# Substitutions in a nanobody directed at a cyanobacterial response regulator

The target is a response regulator from Cyanophyceae, possibly a single domain of it.

Target sequence: MSASPRLQILLIEDNLAEARLLQEILKGSPKENFAFNHVQRLGDALTVLEKGEKFDIILLDLTLPDSQGLNSLPKLQSHPQNLPIIVLTHYQDEELALEAVRQGAQDYLVKRDVSLDILLRSLHYAIQRHCLARELARKIRP

Starting nanobody, numbered sequentially rather than by an antibody scheme: QVQLVESGGGLVQPGRSLRLSCAASGYSGIIILMAWYRQAPGKQRELVASITAGGNTNYADSVKGRFTISRDNGKNTVYLQMNSLKPEDTAVYYCNVWPSDYWGQGTQVTVSS

Folding the sequences together gives this model.
């Protein structure tokens, strides 16, 4: 097969049209491939992680059928994979998304404003910052 | 300016092993995706293996079980352990990083009896 390097994204989003739009935006990348596993519920995301599927980053909509407010964030952050999280939000929920960042999400994106460039930069720096923080923590905890 | 320097190539007999290294310099922060490609004479360059900063790996079918990619995030260095080498593995091996407009000079691997 034509193999290309790729990043593995867990997309947690109950709105199918919005999930499809994000995936279509990333297809515009000329050189990088992205693989998505898209789930609509927090429970399904936790099941996928428990089965051992490996990811590089989580894209998380805080508004899910089985989660309220910021409740999804600590459950995902405590999983042994320890993945970087970018929160997907609407303008009316921006204060909640900002609080998610204060609680350790790497970034938030307002879905209406997402372009390929914004998404690529957010993915790149979220993964980079998360891995640097993890590397520093490893050195401090012998 | 990013520079990539591959090393560790050589001439070996079939069944032997080699370990390739690629050091990336001039890059700010941890490189989130690093990869090895190879190009044999008369063929197109092909992906051999890739690794993300989180440690997720991907391999070409032809090298699965024989090659292992690894990295040192603190040094932005990627390695390729090549075991059970075959004549079909003969190629120039290149490393590459994301986002990628940069390639190293490559290192020659020749597997011949």
């Amino acid at each position: 097969m034509s193999a290309s390097p790729r990043l593995q994204i867990l997309l947690i989003e109950d709105n199918l049209a919005e999930a499809r739009l994000l995936q279509e935006i990333l297809k515009g990348s000329p050189k990088e491939n992205f693989a998505f596993n898209h789930v609509q519920r927090l429970g399904d995301a936790l099941t996928v992680l428990e089965k051992g599927e490996k990811f590089d980053i989580i894209l998380l909509d805080l508004t899910l059928p089985d989660s309220q407010g910021l409740n999804s964030l600590p459950k995902l952050q405590s999983h042994p994979q320890n993945l970087p999280i970018i929160v997907l939000t609407h303008y009316q929920d921006e204060e909640l998304a900002l609080e998610a960042v204060r609680q350790g999400a790497q970034d938030y994106l307002v879905k209406r404003d997402v372009s390929l460039d914004i998404l690529l930069r957010s993915l790149h720096y979220a993964i980079q910052r998360h891995c640097l923080a993890r590397e520093l923590a490893r050195k401090i905890r012998p | 300016q990013v520079q990539l320097v591959e090393s560790g190539g050589g001439l070996v007999q079939p069944g032997r092993s080699l370990r390739l290294s690629c050091a990336a310099s001039g890059y700010s922060g941890i490189i989130i995706l690093m990869a090895w490609y190879r190009q044999a004479p008369g063929k197109q360059r092909e992906l051999v293996a890739s690794i993300t900063a989180g440690g997720n790996t991907n391999y070409a079918d032809s090298v699965k079980g024989r090659f292992t990619i690894s990295r040192d995030n603190g040094k932005n260095t990627v390695y390729l352990q090549m075991n059970s080498l075959k004549p079909e593995d003969t190629a120039v091996y290149y490393c590459n990083v994301w986002p990628s407009d940069y390639w190293g000079q490559g290192t020659q691997v020749t597997v011949s009896s």

All structures and binding effects described here are computed predictions, not measurements.

1. Within the binder, the N56K substitution decreases predicted affinity for the target. Asn56, in CDR2, hydrogen-bonds to the target's Asp56 and to the backbone of its Phe55. Lysine keeps a contact with target Lys54 and reaches Gln8, but forms neither bond. A short amide probably suits this site better than a long, flexible cation, despite the nearby acid. The starting design remains the current lead.

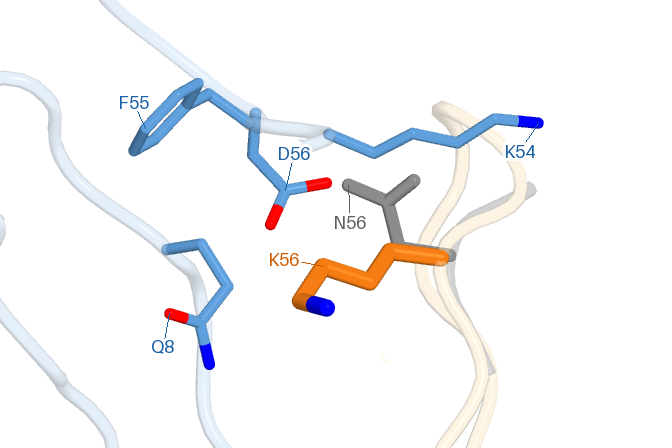
N56K beside target Gln8, Lys54, Phe55 and Asp56, with the old side chain in gray, the new one in orange and target residues in blue. Dashes in these pictures mark polar contacts in a single prediction; the text counts only contacts that most of the models share.

2. The set I30F/I32L/N56Y is predicted to underperform the current lead by a wide margin. In CDR1, Phe30 gives up a backbone hydrogen bond to target Gln128 and contact with Leu132, while Leu32 trades target Gln128 for Leu7. Tyr56 loses both of the asparagine's bonds, and binder Tyr27 and Ser28 also lose theirs to the target. With so much disturbed, no one substitution can be blamed.

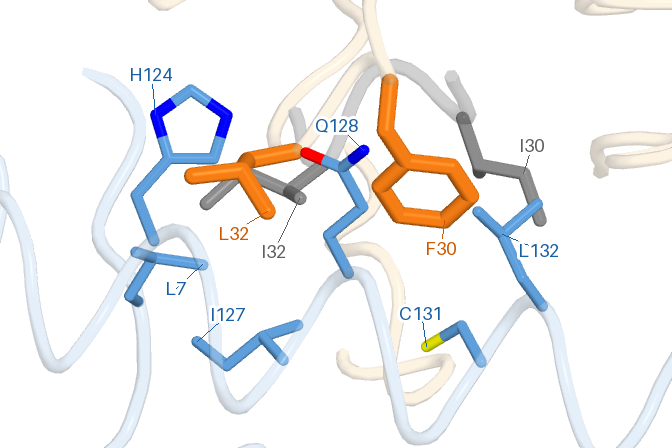
I30F and I32L with target Leu7, His124, Ile127, Gln128, Cys131 and Leu132.

3. Mutant G54F has higher predicted affinity than the current lead. Gly54, in CDR2, only grazes the target's Cys131 and Arg134. Phenylalanine lies against both, and also against Asp56, Pro84, Ile127 and His130. The ring appears to fill a vacant hollow between the target's loops and its helix, outweighing the lost contact between binder Ile30 and target Leu132. G54F is carried forward.

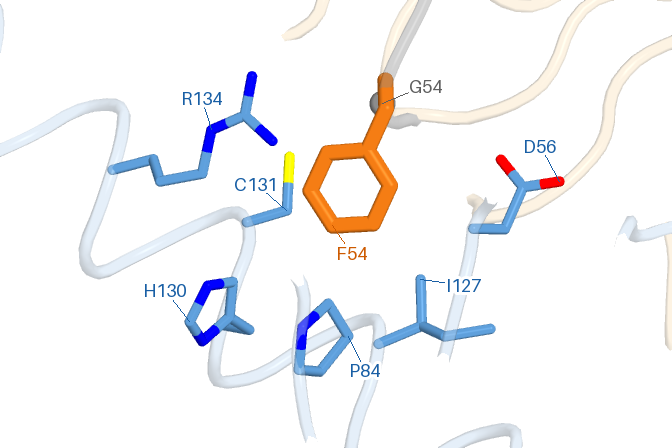
G54F among target Asp56, Pro84, Ile127, His130, Cys131 and Arg134.

4. Modelling places F54W far below the current lead. Tryptophan retains most of the phenylalanine's partners and adds a hydrogen bond to the backbone of target Asp56, but it no longer touches Ile127. The larger ring may sit less well in the hollow, although the contacts alone hardly explain so large a drop. Phe54 stays.

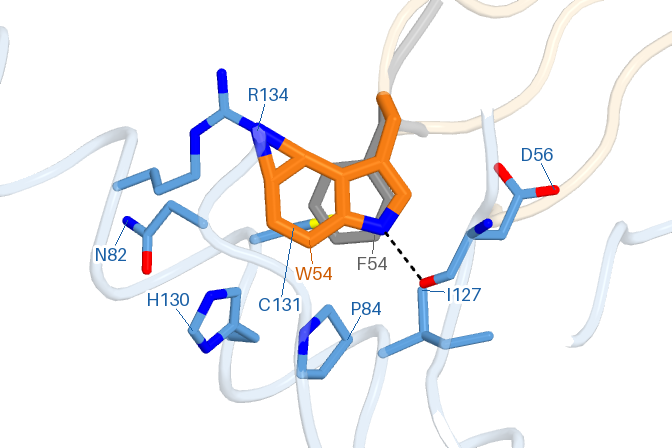
F54W with target Asp56, Pro84, Ile127, His130, Cys131 and Arg134.

5. Together, the Y27T/F54I/N56G substitutions sharply decrease predicted affinity. Thr27, in CDR1, does not reproduce the tyrosine's hydrogen bond to target His124, and neighboring Ser28 loses its backbone bond to target Gln128. Ile54 touches only the target's Asp56 and Cys131. Gly56, lacking a side chain, makes no lasting contact. Both CDR1 and CDR2 give up interactions, and their shares in the result cannot be separated.

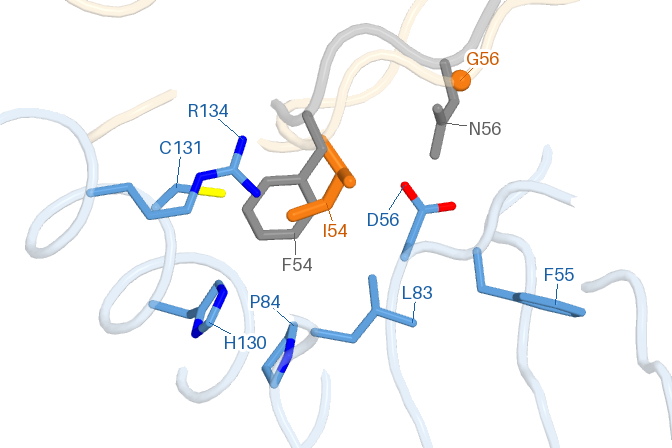
F54I and N56G near target Phe55, Asp56, Pro84, His130, Cys131 and Arg134.

6. In the predictions, S50I greatly underperforms the current lead. Ser50, at the base of CDR2, rests against Pro5 in the target's N-terminal segment. The mutant cannot be placed on the target with confidence, so its contacts are unknown. One possibility is that a bulkier, branched side chain leaves too little room for the proline.

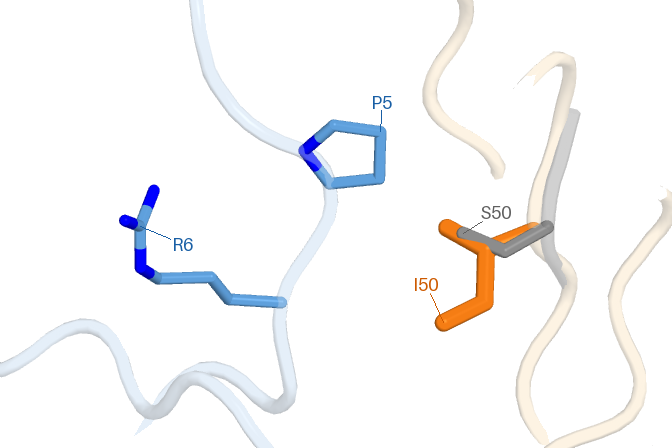
S50I next to target Pro5 and Arg6.

7. For mutant N58A, computed affinity is higher than that of the current lead. Asn58, in CDR2, hydrogen-bonds to the backbone of target Ser4, whereas alanine merely brushes Met1. New contacts appear elsewhere: binder Leu33 meets target Leu7, binder Ala35 meets target Pro5, and Trp98 in CDR3 hydrogen-bonds to target Asn33. The smaller residue may let the target's N-terminal segment settle more favorably, at the price of one hydrogen bond. N58A joins G54F in the lead.

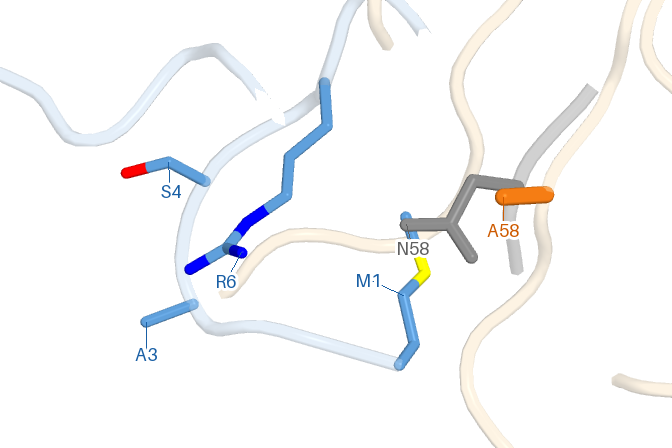
N58A beside target Met1, Ala3, Ser4 and Arg6.

8. The calculation puts G29D well below the current lead. Gly29, in CDR1, has only a glancing contact with target Gln128, and aspartate sits more firmly against it. However, binder Tyr27 and Ser28 lose their hydrogen bonds to target His124 and Gln128, and binder Trp98 switches its bond from target Asn33 to Glu32. Replacing a flexible glycine may rearrange the loop in a way that this particular binder accommodates poorly. The substitution is not kept at this step.

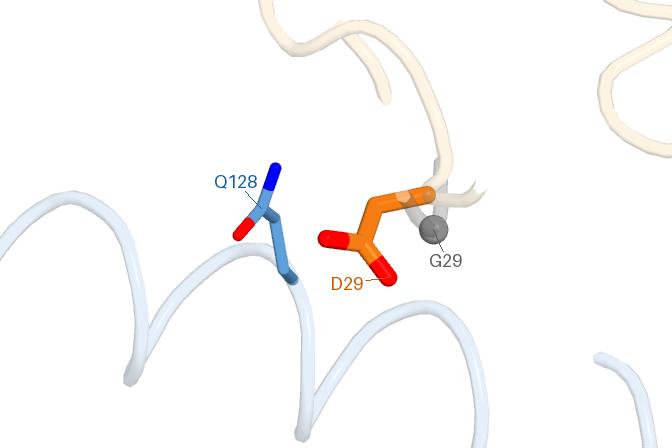
G29D beside target Gln128.

9. Introducing Y27S/S28Q/S50M into the binder greatly decreases its predicted affinity. In the current lead, these positions contact target His124, Gln128 and Pro5, respectively. No reliable binding arrangement emerges for the mutant. The resemblance to S50I is consistent with limited space at position 50, but the two CDR1 substitutions could also contribute.

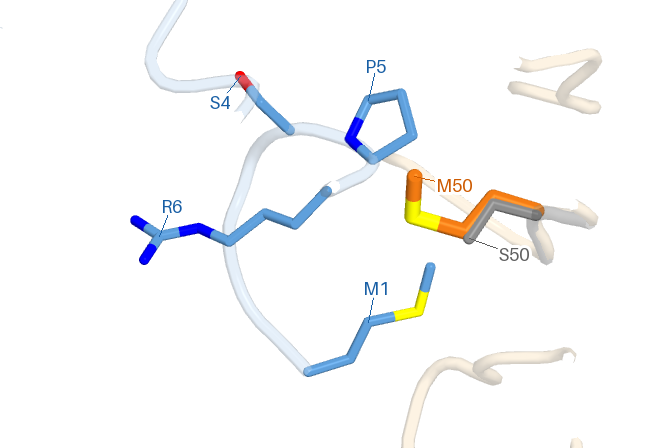
S50M near target Met1, Ser4, Pro5 and Arg6, with the mutant laid onto the earlier design's pose.

10. The set S28G/F54L/Y59R roughly matches the current lead in predicted binding. Gly28 preserves the hydrogen bond to target Gln128, which uses the binder's backbone and so needs no serine side chain. Arg59, in CDR2, loses the tyrosine's faint contact with target Met1. Leu54 touches only target Asp56 and Cys131, far less of the hollow than phenylalanine covers. The contacts do not explain why this goes unpunished: leucine may be adequate, or the other substitutions may compensate. The lead is unchanged.

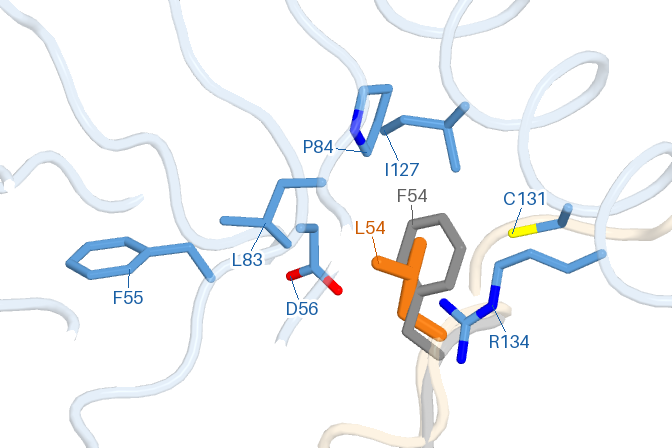
F54L with target Asp56, Pro84, Ile127, Cys131 and Arg134.

11. Mutant G29D/M34W/W98Y has higher expected affinity than the current lead. Tyr98 gives up the tryptophan's contacts with target Leu7 and Leu120 and its hydrogen bond to Asn33. It still lies against Asn33, Phe34 and His124, and now hydrogen-bonds to His124. Position 34, in CDR1, makes no steady contact as either methionine or tryptophan, so any effect there is presumably indirect.

Asp29 again rests on target Gln128, and binder Tyr27 and Ser28 again lose their bonds, so those two bonds are evidently not indispensable. Tyr98 may make up for them by taking over as the partner of target His124, but no mutant isolates its effect. All three substitutions are carried forward, including one that was unfavorable alone.

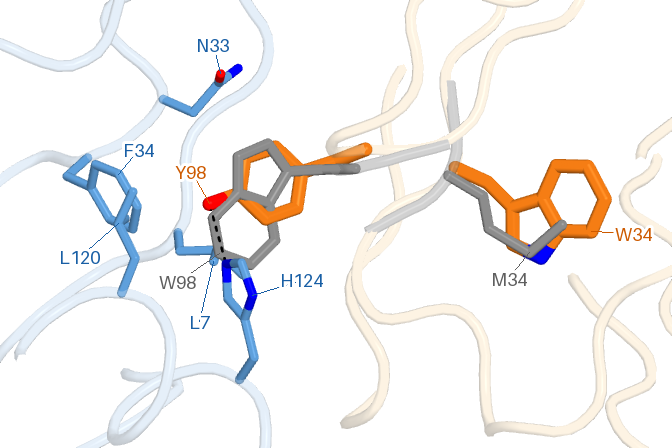
W98Y and M34W, with target Leu7, Asn33, Phe34, Leu120 and His124.

12. A35P/A53P/Y59K ranks far below the current lead in predicted affinity. Pro35, in CDR1, still touches target Pro5, and Pro53, in CDR2, adds target Ile127 to the alanine's contact with Cys131. Lys59 has no stable partner. Elsewhere, binder Tyr98 moves from target Asn33 and Phe34 to Lys31 and Glu32, and binder Thr52 leaves target Leu7. Proline restricts the backbone and removes an amide hydrogen, so the two prolines may distort the binding surface, though neither is tested alone.

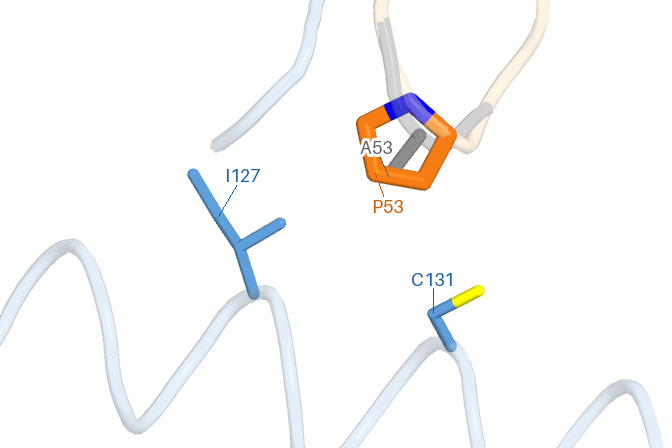
A53P beside target Ile127 and Cys131.

13. The I32T substitution in the binder causes a large decrease in predicted affinity. Ile32 spans Leu7 on a target strand and His124, Ile127 and Gln128 on the helix. Threonine retains only His124 and Ile127. It is branched like isoleucine but shorter and polar, and probably covers this partly hydrophobic patch less well. Ile32 stays.

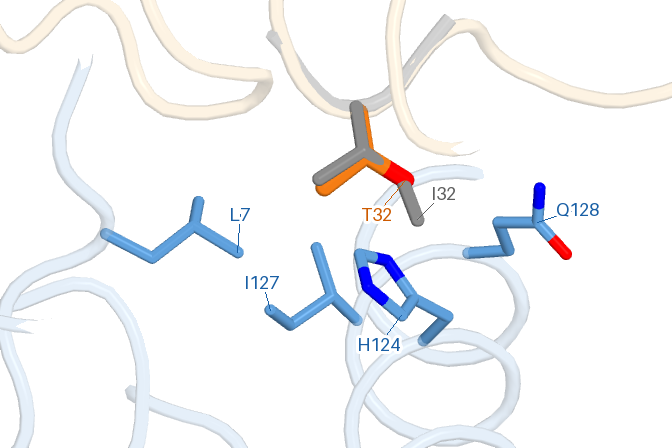
I32T with target Leu7, His124, Ile127 and Gln128.

14. F54E is predicted to underperform the current lead severely. Glutamate forms a salt bridge with target Arg134 and touches Asp56 and Leu83, but abandons Pro84, Ile127, His130 and Cys131. The ion pair apparently cannot repay the cost of placing a charge in a partly nonpolar hollow, next to the target's acidic Asp56.

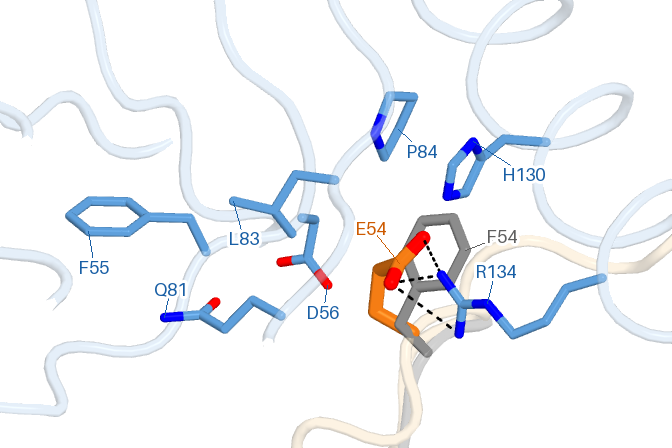
F54E with target Asp56, Leu83, Pro84, His130 and Arg134.

15. Mutant A53N has lower computed affinity than the current lead. Asparagine touches target Cys131, as alanine does, but gains no hydrogen bond. CDR1 also shifts: binder Asp29 leaves target Gln128, while Ile30 loses its backbone bond to Gln128 and its contact with Cys131, lying instead against target Tyr125 and Gln128. The larger, polar side chain may nudge this neighboring loop out of place. Ala53 stays.

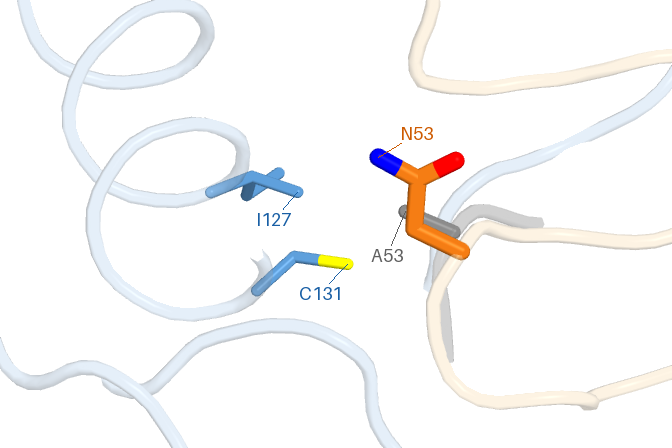
A53N beside target Ile127 and Cys131.

The best design overall is mutant 11, which carries G29D/M34W/G54F/N58A/W98Y relative to the start. It is predicted to bind far better than the starting nanobody, and its interface is modelled with confidence.

Final sequence: QVQLVESGGGLVQPGRSLRLSCAASGYSDIIILWAWYRQAPGKQRELVASITAFGNTAYADSVKGRFTISRDNGKNTVYLQMNSLKPEDTAVYYCNVYPSDYWGQGTQVTVSS

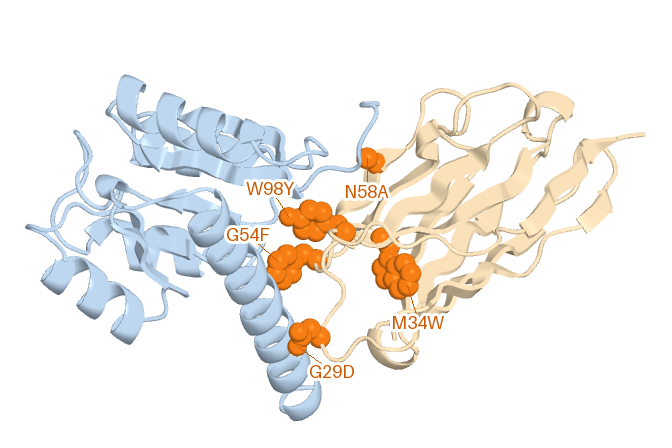
The whole final complex, with the target in pale blue, the binder in pale orange and side chains that differ from the start as orange spheres.

For this target, the predictions favor hydrophobic coverage of the helix from His124 to Arg134, supported by a few well-placed polar groups. Binder Ile30 and Ile32 lie along that helix, with a small alanine at 53 against target Cys131. At binder position 54, phenylalanine is the best-supported way to fill the adjoining hollow, and leucine is tolerated in one combination. Binder Thr52 and Asn56 supply short polar side chains that hydrogen-bond to target Asp56. In CDR3, an aromatic residue at 98 lies against target Phe34 and His124, and Asp101 pairs with target Lys31. The target's N-terminal segment rests on binder Leu33, Ala35, Leu47 and Ser50, and small residues are favored at 50 and 58.

The predictions disfavor tryptophan or glutamate at binder position 54, lysine at 56, threonine at 32, asparagine at 53 and added bulk at 50. Prolines at 35 and 53 are suspect, though tested only in combination, and Asp29 is supported only alongside Trp34 and Tyr98. Throughout, a new hydrogen bond or salt bridge does not guarantee better predicted binding when it comes at the expense of fit.